Substitutions in a minibinder against the 24 kDa subunit of NADH dehydrogenase

The surface covered by the binder was a largely hydrophobic patch of helices and adjoining loops on the 24 kDa subunit of NADH dehydrogenase (ubiquinone) from Eubacteriales. All structures and binding outcomes described here came from computation, and none was measured.

Target sequence: MGDKCKCHSQLSAELLSQVDKIIEPSSGRSGNLIQVLHRVQELVGYLPREVQVRVAEGLNVPLSIVYGVVSFYSFFNVLPKGKHTINVCTGTACYVRGAKQLINNIQDQLDIKTGGTTSDGQFSLGMVRCVGACGLGPVVTINEDVHAQVRPEKIDGILAKYSKE

Starting binder, 63 residues: SSEFEKRMIALLNKLLEKMLENKGEDPEDIYKRFVKEVGDITEEEKEILREFAKVIGEAMKNN

In silico complex, binder last:
């Protein structure tokens, strides 16, 4: 069965050992979850499912809660760092149906799925629930740039501003 | 800002701890009590904390 995804652990054993050392002082202490996630993201650059599972197990917190925290706060990234990180807001204020269309358009244009990075390393695509810009939805962030009221047909022009390198 | 982010992380950590200690209680009630106990919380911070409580409350039901 050579058809299985070859993207099992993408992190070195040494890096994962360093992740475990960040978790260990907080072992079993769920109240440190966000602080631990913050430190782990500084080390790894993002919070893939593999890392989320390690944090959940180490702090004795259900994975669903870890994922809820990571997906809630726009500071956290579940995608590997491309040169430019695209996040589409999917919170209640951003009209979930509109955000889904934006995600689909971005996936088609960049030929990736959410959680992926383009083969040239230019873009990573993710979803977040809250970016602190309520009422301006649909919102797409690219790095630190906030793009409000993004219509699906406008996304090509927005991405073109970043791909000209 | 860096100071806003540090403050939000601290508030979110404390609210999460309170929610995990009070499993089964309505997240809205936990949120209201938390805001009253901490005090001095801006309207922007309240909006973020309330939505966080909703998200975590749903995650706790879907274990």
């Amino acid at each position: 069965m050579g058809d299985k995804c070859k993207c099992h652990s993408q992190l070195s054993a040494e890096l994962l050992s360093q992740v475990d050392k960040i978790i260990e002082p907080s072992s079993g202490r769920s109240g440190n979850l966000i602080q631990v996630l913050h430190r782990v993201q500084e080390l790894v650059g993002y919070l893939p499912r593999e890392v989320q599972v390690r944090v959940a197990e180490g702090l004795n917190v259900p994975l669903s809660i870890v994922y809820g925290v990571v997906s809630f706060y726009s500071f956290f990234n579940v995608l590997p760092k491309g040169k430019h990180t695209i996040n589409v807001c999917t919170g209640t204020a951003c009209y979930v149906r509109g955000a889904k269309q934006l995600i689909n358009n971005i996936q088609d244009q960049l030929d990736i799925k959410t959680g992926g990075t383009t083969s040239d390393g230019q873009f990573s695509l993710g979803m977040v629930r809250c970016v602190g810009a309520c009422g301006l939805g649909p919102v797409v962030t690219i790095n630190e740039d906030v793009h409000a009221q993004v219509r699906p047909e406008k996304i090509d022009g927005i991405l073109a501003k970043y791909s000209k390198e | 800002s860096s100071e806003f982010e540090k403050r939000m992380i601290a508030l979110l950590n404390k609210l999460l701890e309170k929610m995990l200690e009070n499993k089964g209680e309505d997240p809205e009630d936990i949120y209201k009590r938390f805001v009253k106990e901490v005090g001095d919380i801006t309207e922007e911070e309240k909006e973020i904390l309330r939505e966080f409580a909703k998200v975590i409350g749903e995650a706790m039901k879907n274990n």

From the binder's first helix, I9 and N13 lay against target I34, and L16 against target L33. From its third helix, I48, E51, F52 and V55 gathered around target F72, while A59, M60 and the terminal N63 reached the stretch containing target P62, S64 and I65. Each candidate carried one substitution in the current lead, initially the starting design, and was compared with that lead.

1. The first candidate carried L20M in the binder's first helix, where leucine only grazed target S30 and I65. Modelling suggested essentially unchanged binding, and the substitution was not kept. Methionine rested more fully against both residues, presumably through its longer reach, but the closer fit brought no evident benefit.

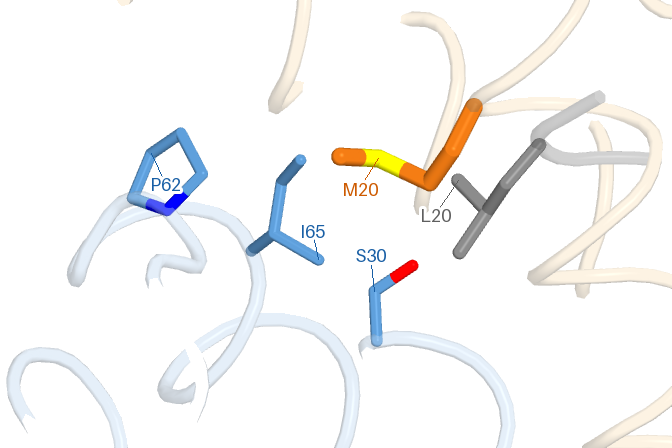
L20M beside target S30, P62 and I65, with the old side chain in gray, the new one in orange and target residues in blue. In every panel, a dashed line is a polar contact in that particular model; the description keeps to bonds found in a majority of the models.

2. N13L replaced a first-helix asparagine that lay against target I34 and hydrogen-bonded to its backbone. Carrying this substitution, the binder was predicted to bind worse than the current lead, and no reliable bound arrangement emerged. Leucine resembles asparagine in size but has no side-chain hydrogen-bonding group, so it probably left the target backbone without a partner.

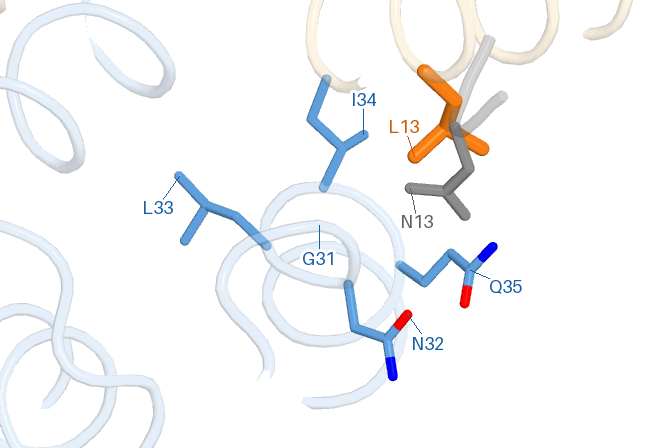
N13L with target G31, N32, L33, I34 and Q35.

3. E44K reversed the charge of a third-helix residue that just brushed target G132. The computed verdict was neutral for binding, and the lead was retained. Lysine made no lasting contact with the target, and binder A59 no longer rested on target S64. Position 44 seemed too peripheral for its charge to matter much.

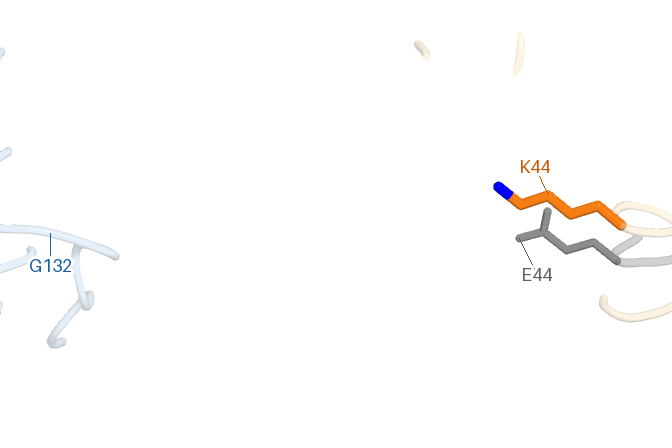
E44K near target G132.

4. E51F put an aromatic ring in place of a third-helix glutamate that lay against target F72. The substitution was predicted to make the binder adhere less well, and it was discarded. The model could not place this candidate with confidence. Although pairing two phenylalanines was chemically plausible, a rigid ring may have fitted this site less easily than a flexible, polar side chain.

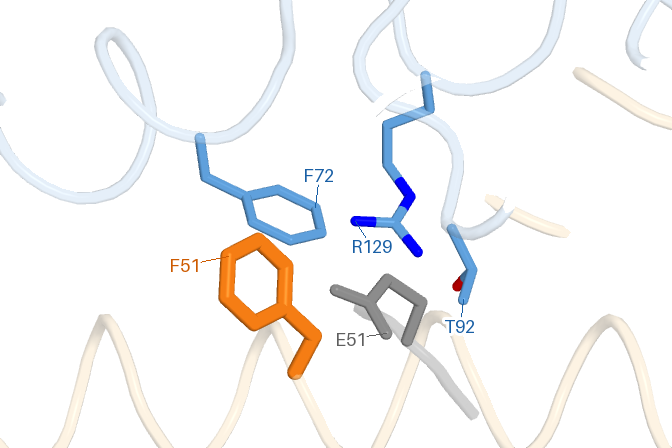
E51F with target F72, T92 and R129.

5. L16M altered the first-helix leucine that sat against target L33. The variant was expected to bind less strongly than the current lead and was set aside. With no dependable model of the complex, the cause remained uncertain. Methionine is also hydrophobic, but it may have lacked the branched shape needed to fit the target leucine.

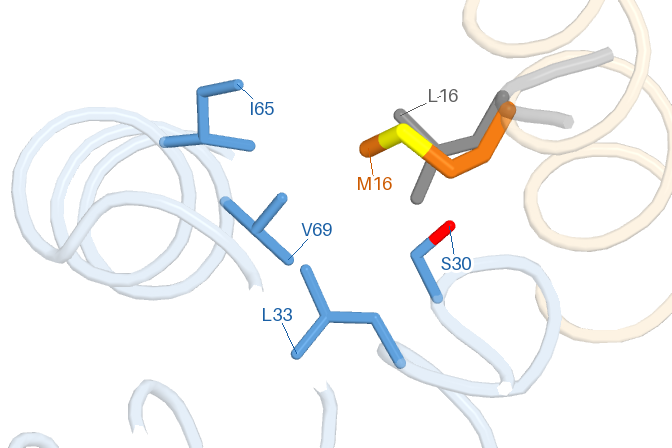
L16M among target S30, L33, I65 and V69.

6. N63V changed the binder's terminal loop residue, which touched target P62 and hydrogen-bonded to target S64. In the prediction it performed on par with the current lead, which stayed in place. Valine kept the proline contact but lost the hydrogen bond, while binder E5 and L12 gained contacts with target F75 and Y73, respectively. Either the bond contributed little or these distant gains offset its loss.

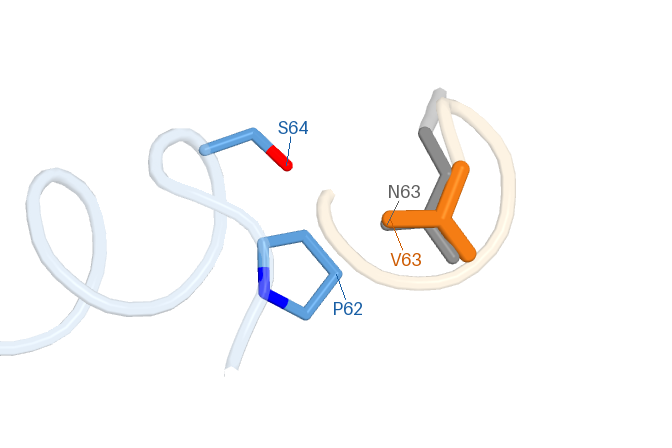
N63V with target P62 and S64, the old binder superimposed on the new pose.

7. N13D exchanged an amide for a carboxylate at the binder position that touched target I34 and bonded to its backbone. Modelling suggested better binding, and this candidate became the current lead. Aspartate lay against target G31, N32 and I34, formed hydrogen bonds to the backbone of L33, I34 and Q35, and made a further bond to the Q35 side chain. Backbone NH groups at the start of a helix often lack partners and favor a nearby negative charge. Aspartate probably capped this target helix more completely than asparagine, a role leucine could not have filled.

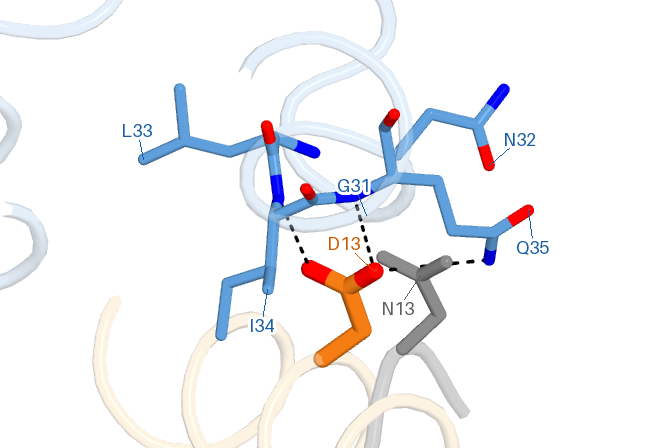
N13D with target G31, N32, L33, I34 and Q35.

8. L12I rearranged the branching of a first-helix side chain that, in the new lead, contacted target I34 and F72. With isoleucine, the binder was predicted to bind far worse and was not taken further. No trustworthy pose was obtained. Isoleucine branches immediately beside the backbone, and bulk at that point may have crowded the target or disturbed the binder's helix.

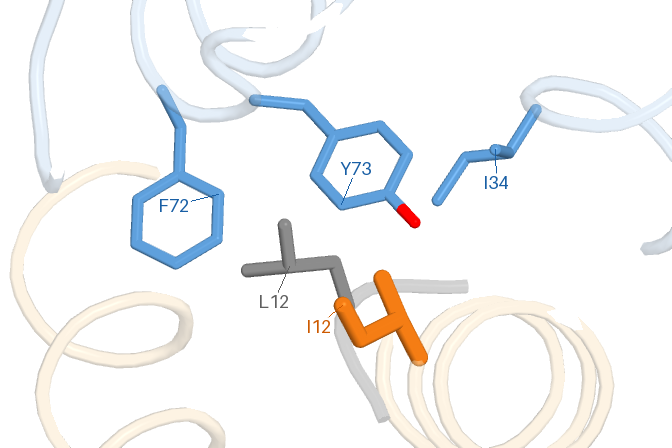
L12I with target I34, F72 and Y73.

9. F52W enlarged the third-helix ring that sat among target I34, V69 and F72. The change was computed to destabilize binding, so phenylalanine stayed. The candidate had no well-defined position on the target. The likeliest explanation was that this hydrophobic recess had too little room for tryptophan's double ring.

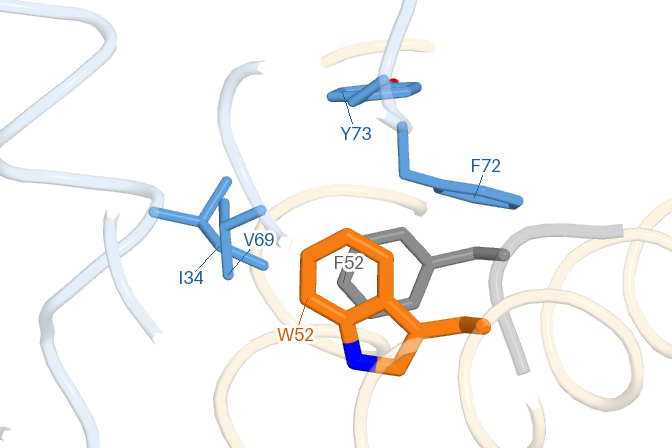
F52W among target I34, V69, F72 and Y73.

10. E44D shortened the binder glutamate that lightly touched target C130 and G132, while preserving its charge. The modelled binder held the target about as well as before, and the lead was unchanged. Aspartate, like lysine earlier, found no persistent partner, supporting the view that this position lay outside the working interface.

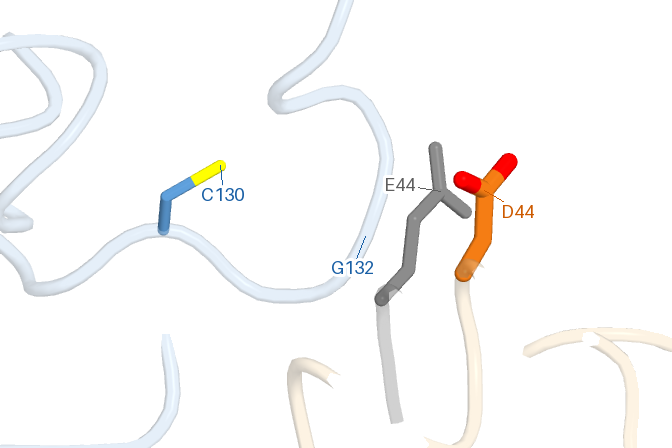
E44D near target C130 and G132.

11. E51R substituted a long, positively charged side chain for the binder glutamate resting on target F72. This variant was predicted to bind more strongly and became the current lead, carrying D13 with it. Arginine touched the same target residue, so the contacts alone did not explain the gain. Its aliphatic stem could cover the ring, and its guanidinium group might have added a cation–π attraction unavailable to glutamate or phenylalanine.

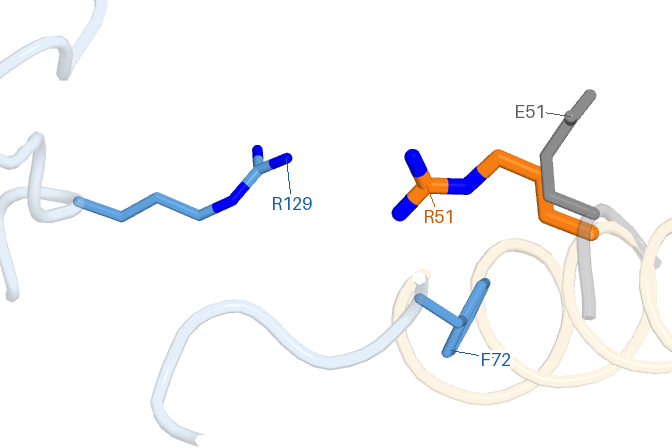
E51R with target F72 and R129.

12. R51Y replaced that arginine, and its contact with target F72, by a phenolic side chain. In the model the candidate performed worse than the current lead and was dropped. Tyrosine touched target F72 and also R129, but binder L12 parted from target Y73, and binder V55 from target G68. The ring appeared to gain a local contact at the expense of the wider fit.

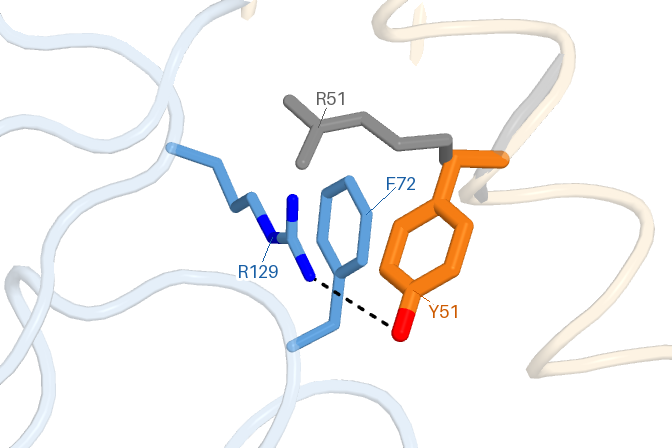
R51Y with target F72 and R129, the old binder overlaid on the new pose.

13. F52W was tried again, now alongside R51, with the original phenylalanine still contacting target I34, V69 and F72. Modelling suggested much poorer binding, and the lead was retained. Again no convincing complex formed. A setback in both backgrounds strengthened the inference that tryptophan was too large for the site.

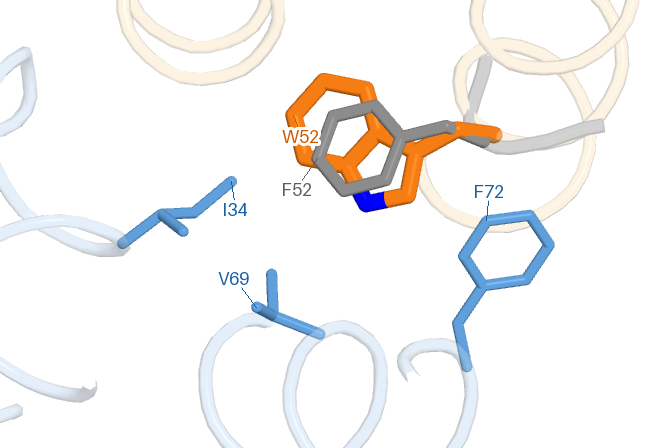
F52W among target I34, V69 and F72.

14. R51F placed phenylalanine where the lead's arginine met target F72. Carrying it, the binder was expected to bind far worse, and arginine was kept. The F72 contact survived and binder E5 gained a hydrogen bond to target Y73, but binder L12, V55 and A59 lost their contacts with target Y73, G68 and I65, respectively. As with tyrosine, an aromatic ring here seemed to shift the binder out of its close fit.

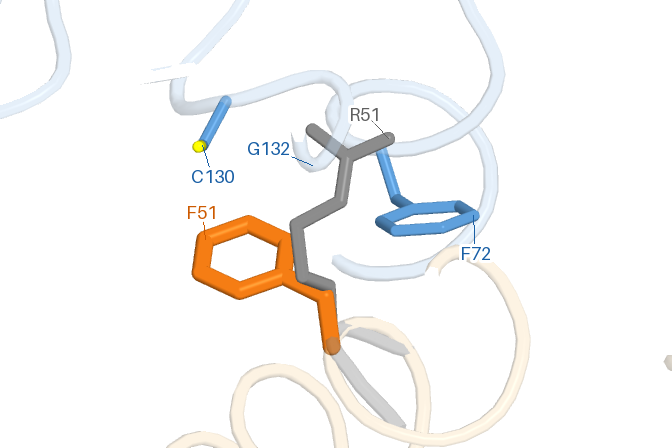
R51F with target F72, C130 and G132, the old binder superimposed on the new pose.

15. D13T altered the binder aspartate that touched target G31, N32 and I34 and hydrogen-bonded along L33 to Q35. The predicted effect was destabilizing, and the substitution was rejected. Threonine merely rested against target Q35, with none of those hydrogen bonds. Binder L20 gained contact with target S30, but binder I9 lost target Q35 and binder L12 lost target I34. A short, neutral hydroxyl side chain apparently could not stand in for the carboxylate.

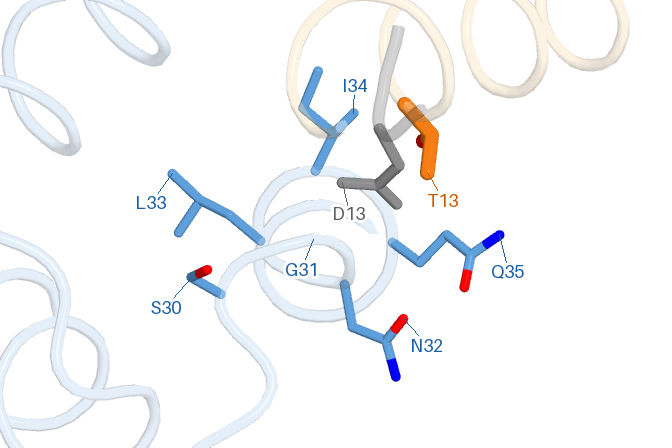
D13T with target S30, G31, N32, L33, I34 and Q35.

16. L20V shortened the first-helix leucine that skimmed target S30 and I65. The change was computed to weaken the binder's hold and was not adopted. Valine still skimmed both residues, but contacts disappeared between binder L12, A59 and N63 and target Y73, I65 and P62, respectively. Since methionine had been tolerated, the position may have needed a longer, helix-favoring side chain to support the binder's shape.

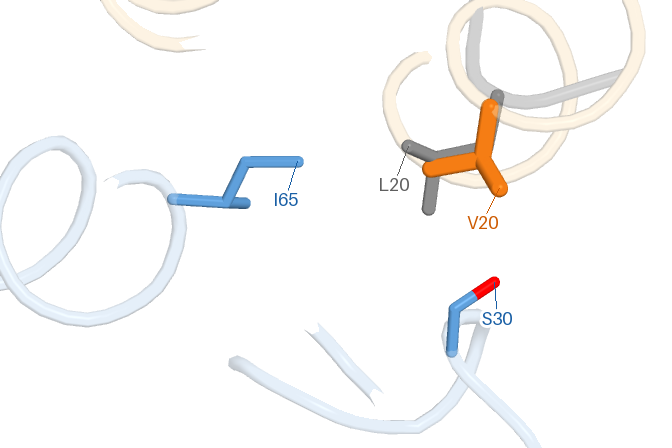
L20V beside target S30 and I65.

17. I48M exchanged a third-helix isoleucine lying against target F72 for an unbranched residue. The variant was predicted to bind about as strongly as the current lead, so isoleucine remained. Methionine preserved the contact, suggesting that this side of the target ring accepted hydrophobic cover of more than one shape.

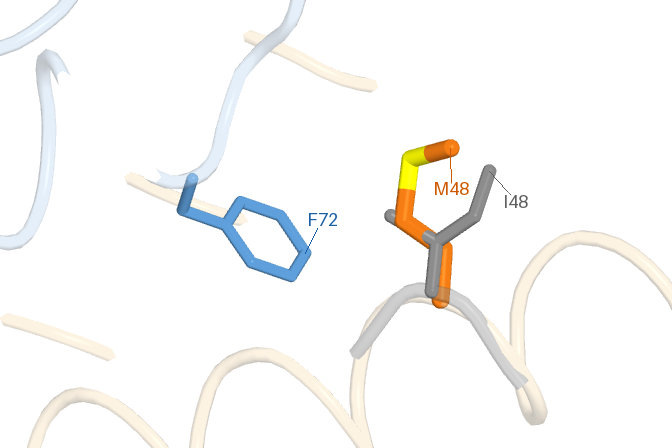
I48M against target F72.

18. I56T introduced a smaller, polar side chain where the binder's third helix rested on target V69. Its predicted performance fell below that of the current lead, and it was set aside. Threonine lost V69 and only brushed target I65, while binder V55 came away from target G68. Less hydrophobic bulk, together with a hydroxyl in nonpolar surroundings, probably loosened this region.

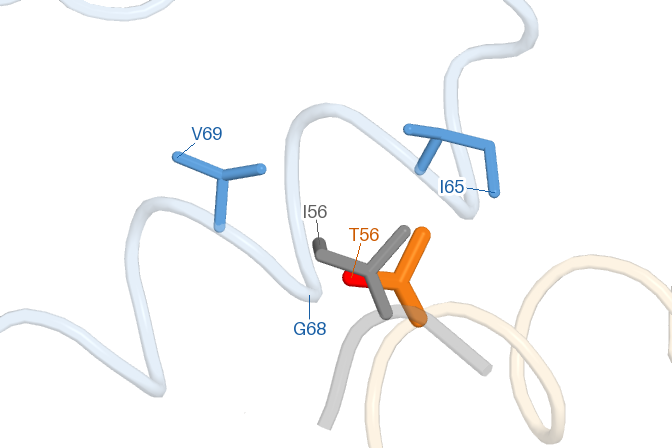
I56T with target I65, G68 and V69.

19. L12G removed the first-helix side chain that, in the current lead, lay against target I34 and Y73. Modelling suggested much better binding, and this candidate became the lead. Glycine made only faint contact with either residue, while binder F52 newly reached target Y73. Although glycine usually destabilizes helices, the vacated space may have let Y73 settle against F52. Crowding at position 12 would also account for the poor result with isoleucine.

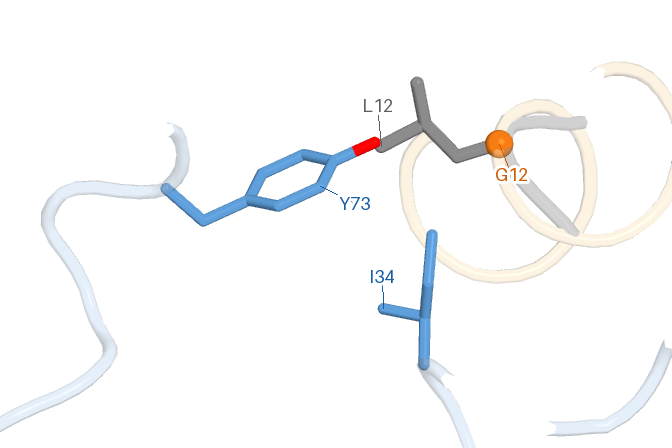
L12G with target I34 and Y73.

The best design overall combined L12G/N13D/E51R. It was predicted to bind far better than the starting design, with a confidently modelled interface.

Final sequence: SSEFEKRMIALGDKLLEKMLENKGEDPEDIYKRFVKEVGDITEEEKEILRRFAKVIGEAMKNN

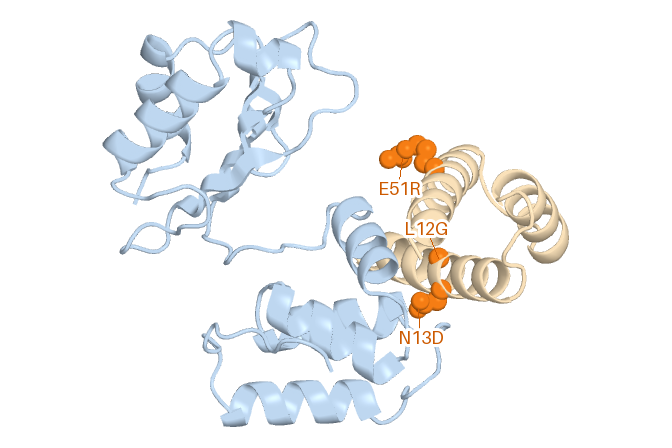
The whole final complex, with the target in pale blue, the binder in pale orange and the side chains that differ from the start as orange spheres.

Taken together, the predictions favored a polar anchor beside a closely fitted hydrophobic patch. The anchor was aspartate at binder position 13, bonded to the backbone of target L33, I34 and Q35. Asparagine served less well, and leucine and threonine were unfavorable. At the center of the patch, phenylalanine at binder position 52 met target I34, V69, F72 and Y73, and tryptophan was best avoided. Nearby position 12 favored glycine over leucine, and especially over isoleucine.

Around target F72, the models preferred arginine at binder position 51 to glutamate, tyrosine or phenylalanine, and accepted isoleucine or methionine at 48. They also favored keeping leucine over methionine at 16, isoleucine over threonine at 56, and leucine or methionine over valine at 20. The substitutions tried at 44 and 63 made little difference.

Binder E5, I9, E17, V55, A59 and M60 completed the final interface, with I9 spanning target I34, Q35, H38 and F75, but these positions were never varied. Among those that were, added bulk was no reliable route to stronger predicted binding. The target favored an acidic partner for its exposed backbone, a flexible cation beside F72, and room around Y73.